# Side-chain changes in a minibinder against a bacterial NusG-like protein

The starting design was an 84-residue minibinder directed at a bacterial NusG-like N-terminal domain-containing protein. All structures and binding outcomes described here were computed, and none was measured.

Target sequence: MRPSDTHEAARWYVVYTKPAQEDIVEKHLHTANIEVLNPAVRKKRFYKGRLRMIVEKLFPCYVFARFDPERDYRLIKYTRGVRYVIGSRSGTPYTVDESIIESILSRMKDGFIDLSAKELKPGDRLVITDGPMSGFEGVFLCERPKDRVLILLREISCRLEIEKQAVSLTSR

Starting design: MTEEERKEKNKEKLKKVLKEVEKMEIKNGMLSIYFYDEKGNMPAFLKSPIKSTEKAKKILNFFIEKVEKGEIKNLIVRGEFEEQ

Predicted complex (target, then binder):
């Protein structure tokens, strides 16, 4: 038995799923020992005075799967919830560059993408969701050291420096 | 200890600075408010340049109102002001 041969032809591909079936497809493919990347974003959203945790797919209707097409293509294609594997009309699947997969993985923590560090732009509207000033609204100005942000409070037009984890985007 | 006692302590901190500010004709200064949680951490602070007595009064009265509404648990207020 040679331990190294199982990975030589395996590459990352894009699997197009039926709407809202990304998790089901991931579960079925995992059962078949197929490595799957199905990234989601988890964020706190303050709505009508309540803090809500929401989960959204980073790529709705798509999952990434690592497999050898000669061995597993038909398994993938006919898995429940799969529409098809992205590829040519002749059925040759297109690979995903490893650097793209690595970039996504480097952004993940506990199975979720952390958008808080990367998505704040000057002018974004925020709400304070934690701590002594919960419910206050403001506008993002810039990042500050020690994982804090500087915001302009809406009601009094004062600059507040606050822990980044205590704020959430409302809407743009 | 009680929610009402906490409110009164925080209001008194702000009102003490407000009374000092009302006696001054401020030209330059800095009003600082530090917000603490129940564990003693400081998740937020405000440092506002003050160019007039009216600006300082506006900020202080705003936070007095928010303390009265129970929206602020604990704070420390410091004012560093210059007169004409």
């Amino acid at each position: 038995m040679r331990p190294s041969d199982t990975h030589e032809a395996a590459r990352w591909y894009v699997v197009y799923t039926k709407p809202a079936q990304e998790d089901i497809v991931e579960k079925h493919l995992h059962t078949a020992n197929i490595e799957v990347l199905n990234p989601a974003v988890r964020k706190k959203r303050f709505y009508k005075g309540r803090l809500r945790m929401i989960v959204e797919k980073l790529f709705p209707c798509y999952v990434f799967a690592r497999f050898d097409p000669e061995r597993d293509y038909r398994l993938i294609k006919y898995t429940r919830g799969v529409r098809y594997v992205i590829g040519s009309r002749s059925g040759t699947p297109y690979t995903v560059d490893e650097s793209i997969i690595e970039s996504i993985l480097s952004r993940m923590k506990d199975g979720f993408i952390d958008l808080s560090a990367k998505e704040l732009k000057p002018g974004d509207r925020l709400v304070i969701t934690d701590g002594p000033m919960s419910g206050f609204e403001g506008v993002f100005l810039c990042e500050r050291p020690k994982d804090r942000v500087l915001i302009l409070l809406r009601e009094i037009s004062c600059r507040l420096e606050i822990e980044k984890q205590a704020v959430s985007l409302t809407s743009r | 200890m009680t929610e009402e006692e906490r409110k009164e302590k925080n209001k008194e901190k702000l009102k003490k600075v407000l009374k000092e500010v009302e006696k001054m004709e401020i030209k330059n200064g800095m009003l600082s408010i530090y917000f603490y949680d129940e564990k003693g951490n400081m998740p937020a602070f405000l440092k506002s340049p003050i160019k007039s007595t009216e600006k300082a009064k506006k900020i202080l009265n705003f936070f007095i109102e928010k303390v009265e509404k129970g929206e602020i648990k604990n704070l420390i207020v410091r004012g560093e002001f210059e007169e004409q």

The binder's second strand lay along a target strand, with backbone hydrogen bonds from F45 to the target's E161 and from the adjoining loop residue P43 to E163. Binder residues F35, A44 and L46 covered a largely nonpolar patch comprising P132, M133, C158, L160 and I162. The second helix rested against M133, F136, E155, I156 and C158.

Residues numbered above 100 belong to the target, and all changes were to the binder. Each candidate was built from and compared with the working design, meaning the best so far.

## F62Y and E71Q

F62, in the second helix, lay against F136, E155 and I156, while the loop residue E71 grazed P132, M133 and F136. The variant's predicted affinity for the target increased, and it became the working design.

Y62 kept the ring contacts and added a hydrogen bond to E155, and Q71 settled against F136. K55 gained a hydrogen bond to the I156 backbone and F63 reached I156, although K66 lost its salt bridge with E155. Tyrosine plausibly suited a site with both nonpolar groups and a carboxylate, but neither change was tested alone.

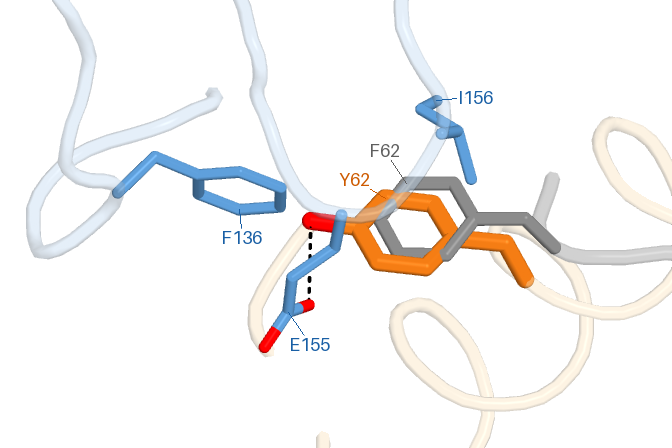
F62Y beside F136, E155 and I156, with the old side chain gray, the new one orange and target residues blue. Here and below, any dashes link polar atoms that lie close in one sampled model; a bond that most other predictions lack is treated as absent in the text.

## F35L and P43L

F35, in the first strand, covered P132, M133 and L160. P43 touched P132 and E163, and its backbone hydrogen-bonded to R148 and E163. After these changes, predicted affinity was far lower.

The candidate could not be placed reliably on the target. Leucine may have covered the patch less well than an aromatic ring, or removing proline may have loosened the loop.

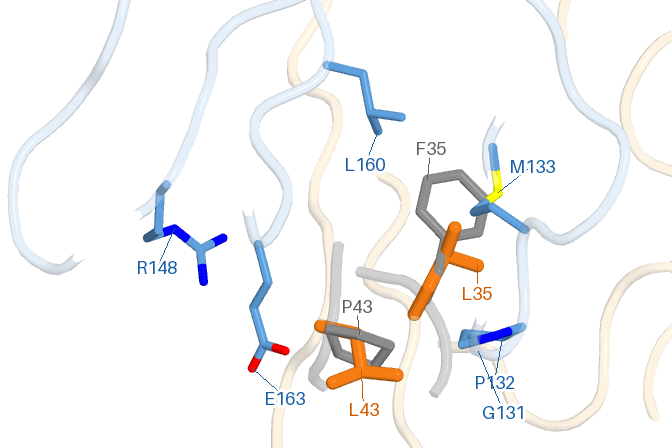
P43L and F35L near P132, M133, R148, L160 and E163.

## D37V and E38D

Both positions lay in a loop, where D37 brushed P132 and E38 had no lasting target contact. The computed result pointed to a large loss in affinity.

No dependable binding arrangement emerged. The sparse original contacts did not explain this, although an altered loop shape was possible.

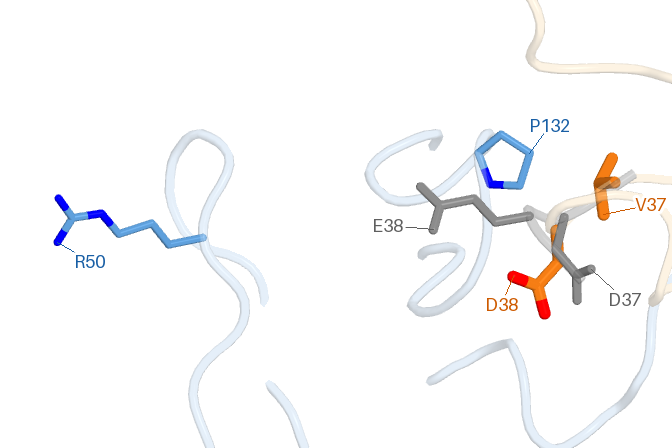
D37V and E38D with the target's R50 and P132.

## K55V and I76K

K55, in the second helix, hydrogen-bonded to the backbones of I156 and S157. I76, in the third strand, made no persistent target contact. With both changes, the binder was predicted to bind more tightly, and they were carried forward.

Neither new residue touched the target consistently. L46 reached L160 and the K66 salt bridge with E155 returned, while F63 withdrew from I156. Any benefit was probably indirect, perhaps a resettling of the binder.

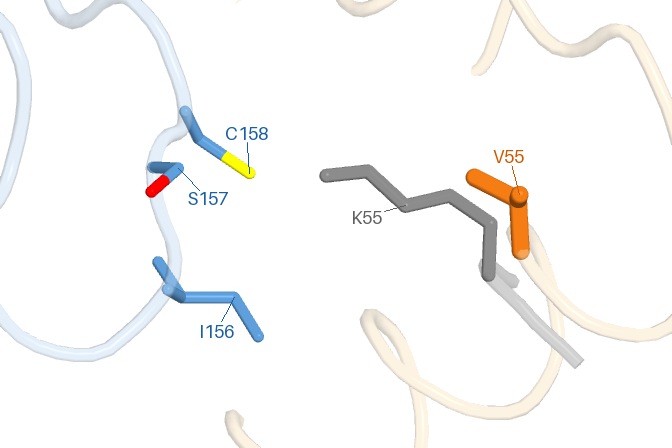
K55V near I156, S157 and C158.

## P43L, F45Q and K47S

P43 held its loop contacts with P132, R148 and E163. In the second strand, F45 lay against R148 and E161, pairing with the latter's backbone, and K47 grazed R159. This variant was predicted to be a much weaker binder than the working design.

L43 retained only P132, Q45 kept only the backbone bond, and L46 left L160. S47 added a backbone hydrogen bond with R159. That extra strand pairing apparently could not offset the lost ring packing and loop contacts.

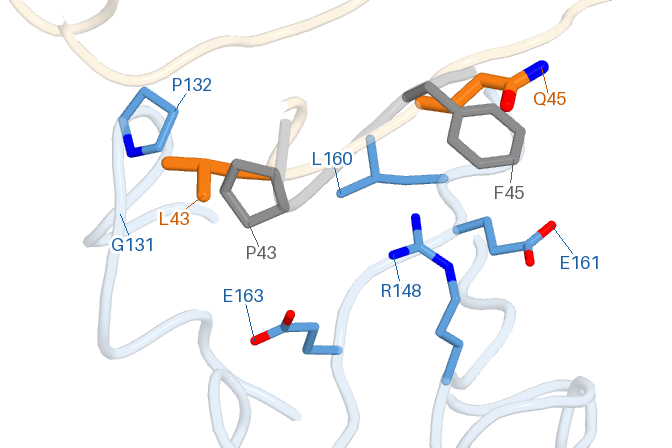
P43L and F45Q near P132, R148, E161 and E163.

## A44L and K66V

A44 faced L160 and I162 from the second strand, while the helical K66 touched F136 and formed a salt bridge with E155. The variant's predicted affinity decreased sharply.

Its position on the target was unresolved. Leucine may have crowded the alanine site, and valine could not supply a salt bridge, although the first candidate had improved without that bridge.

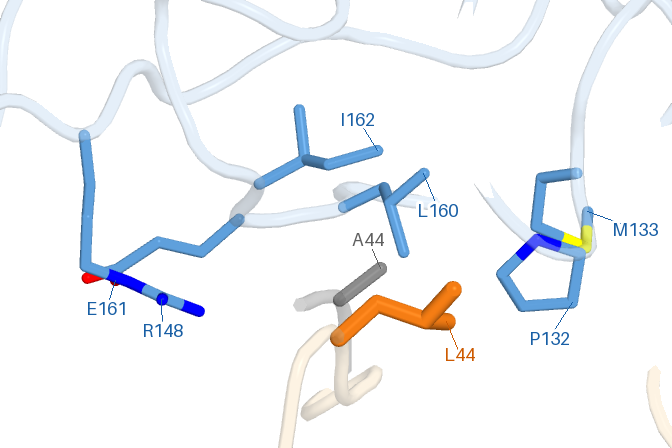
A44L among P132, M133, L160 and I162.

## P43T and Q71E

P43 contacted P132, R148 and E163, and Q71 rested on F136. After the changes, modelled affinity was much lower.

No trustworthy complex was obtained. The starting design had accommodated glutamate at position 71, so suspicion fell more on the loss of proline's backbone constraint.

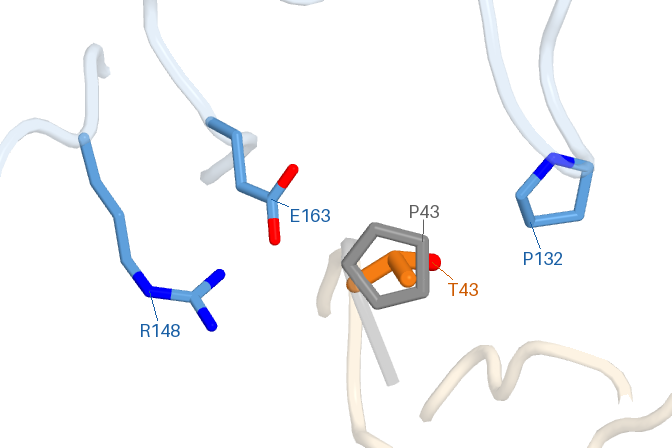
P43T beside P132, R148 and E163.

## Y36F, K58N and F63I

Y36, in the first strand, skimmed P132. In the second helix, K58 leaned on I156, and F63 lightly touched M133 and L153. The prediction indicated a substantial loss in affinity.

The binding arrangement was uncertain. Asparagine and isoleucine both favor helices less than many residues do and offered less surface here, so the helix may have fitted less well.

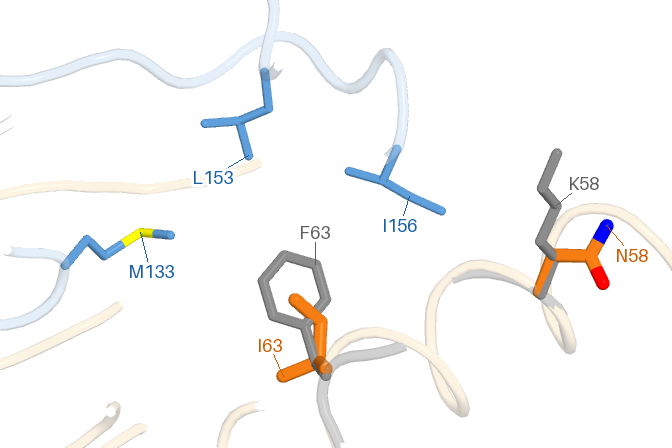
F63I and K58N laid onto the earlier design's pose, near M133, L153 and I156.

## P43L and F45I

P43 and F45 made backbone hydrogen bonds with E163 and E161, respectively, and both contacted R148. With these replacements, the binder was expected to bind far more loosely.

It found no well-defined position. Isoleucine generally suits strands, but it lacked a flat face to lay against arginine. The accompanying loss of proline prevented a separate verdict.

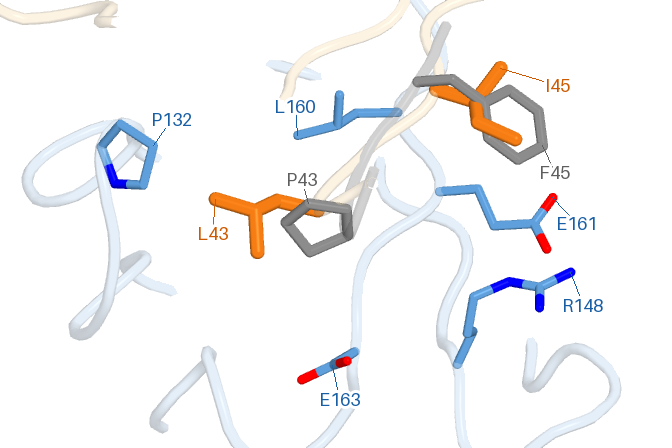
P43L and F45I near R148, E161 and E163.

## I59V and K66Y

In the second helix, I59 touched C158, while K66 met F136 and paired with E155. The resulting variant was a much weaker binder in the prediction.

V59 touched I156 and C158, Y66 touched M133 and F136, and M42 gained a backbone hydrogen bond to R148. However, the salt bridge disappeared, F35 left L160, K58 left I156, and P43 lost its bond to R148. The new packing seemingly came at the cost of shifting the wider interface.

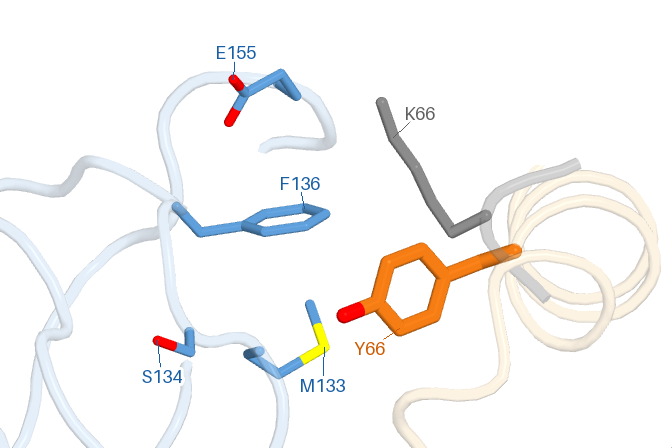
K66Y beside M133, F136 and E155.

## A44L and K58R

A44 sat against L160 and I162, and K58 against I156. The variant's computed affinity decreased markedly.

R58 preserved the I156 contact. L44 extended to P132 and M133 while keeping L160 and I162, but F35 lost its hold on P132, M133 and L160. The larger side chain appeared to displace the binder's own aromatic ring, making A44L the likelier cause.

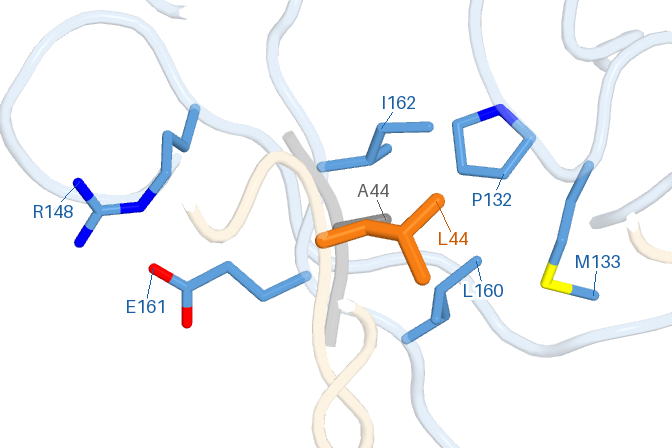
A44L with P132, M133, L160 and I162.

## A44K and K73E

A44 contacted L160 and I162, whereas the loop residue K73 had no regular target partner. After these changes, predicted affinity was far lower.

The complex could not be modelled with confidence. A long, charged side chain was probably ill suited to the confined nonpolar site at position 44.

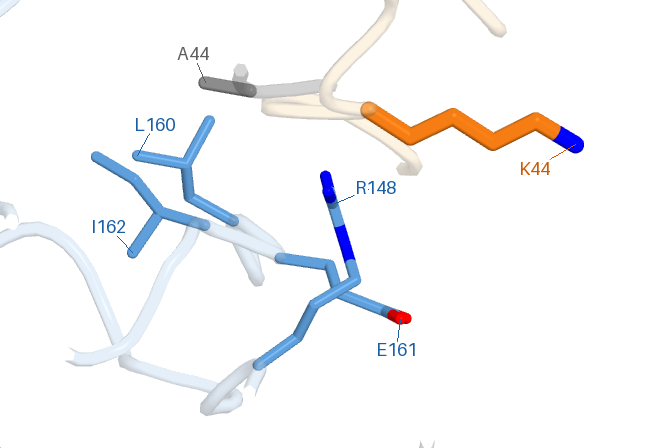
A44K laid onto the earlier design's pose, near L160 and I162.

## F35N and Y62F

F35 covered P132, M133 and L160. Y62 lay against F136, E155 and I156, hydrogen-bonding to E155. A large loss in affinity was the predicted result.

No reliable placement emerged. Phenylalanine could not make the tyrosine's hydrogen bond, but it had been accommodated in the starting design. Putting polar asparagine on the nonpolar patch was therefore probably more damaging.

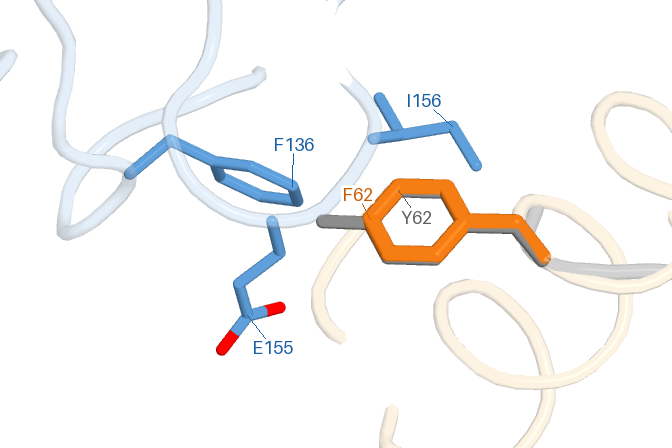
Y62F laid onto the earlier design's pose, beside F136, E155 and I156.

## F35L, A44P and F45L

F35 and A44 shared the patch around L160, and F45 met R148 and E161. Once all three were replaced, the binder was predicted to bind much more loosely.

Its orientation remained undetermined. Two aromatic rings were gone, and proline, which lacks a backbone amide hydrogen, may have distorted the pairing strand.

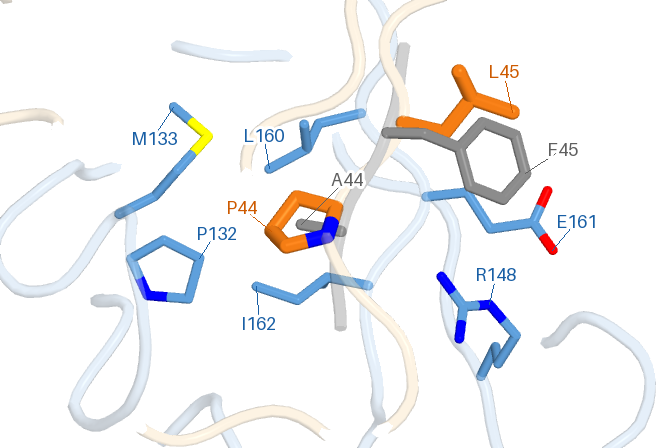
A44P and F45L laid onto the earlier design's pose, near R148, L160, E161 and I162.

## A44W and F63S

A44 rested against L160 and I162, while F63 made glancing contact with M133 and L153. The variant was computed to be by far the weaker binder.

No convincing complex formed. Tryptophan was probably too bulky, consistent with the leucine and lysine candidates, and serine may also have weakened packing around the helix.

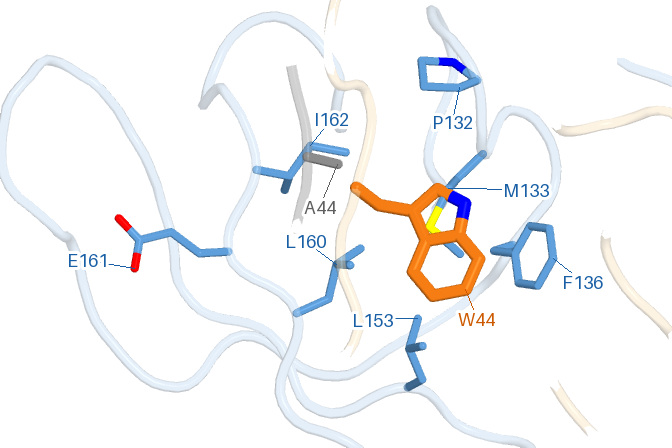
A44W laid onto the earlier design's pose, among M133, L160 and I162.

## S32R, Y34K and F45Y

S32 and Y34, in the first strand, had no sustained target contacts. F45 lay against R148 and E161 and paired with the E161 backbone. The variant's predicted affinity increased, and it became the working design.

R32 and K34 also made no lasting contact. Y45 kept the R148 contact and the backbone bond, but no longer packed against E161. M42 reached E163, while P43 lost P132 and E163, including its backbone bond to the latter. Retaining an aromatic ring probably preserved the fit, but the contacts did not clearly explain the gain.

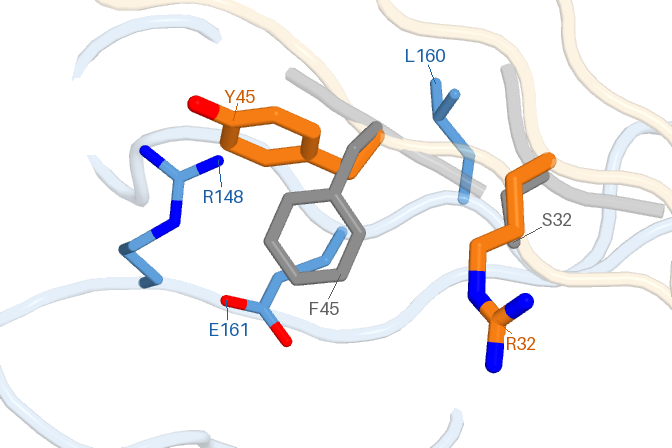
F45Y and S32R with R148, L160 and E161.

## The final design and what the target favored

The last candidate was the best overall, carrying S32R, Y34K, F45Y, K55V, F62Y, E71Q and I76K. It had a confidently modelled interface and was predicted to bind far better than the starting design.

Final design: MTEEERKEKNKEKLKKVLKEVEKMEIKNGMLRIKFYDEKGNMPAYLKSPIKSTEVAKKILNYFIEKVEKGQIKNLKVRGEFEEQ

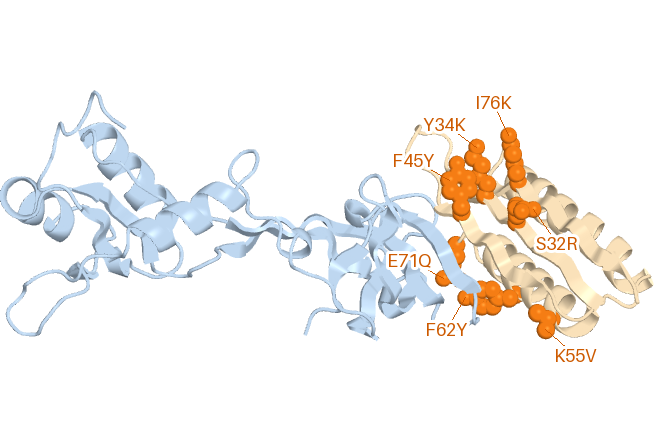
The final complex, with the target pale blue, the binder pale orange and side chains that differ from the start as orange spheres.

Because changes always came in groups, the preferences at single positions remained inferences. The predictions favored a strand paired with the target's E161, with an aromatic residue at binder position 45 against R148 and proline at 43 in the preceding loop. On the nonpolar patch, they favored phenylalanine at 35 over P132, M133 and L160, beside a small alanine at 44 facing L160 and I162.

Around the helix, the favored design placed L46 and I59 against C158, K58 against I156, and Y62 and K66 where each could both touch F136 and bond with E155. The loop residues Q71 and I72 also covered F136.

The predictions disfavored enlarging position 44, removing the rings at 35, 45 or 63, and replacing P43. They also counseled caution at D37 and E38 despite their sparse contacts, and against adding contacts that displaced existing ones.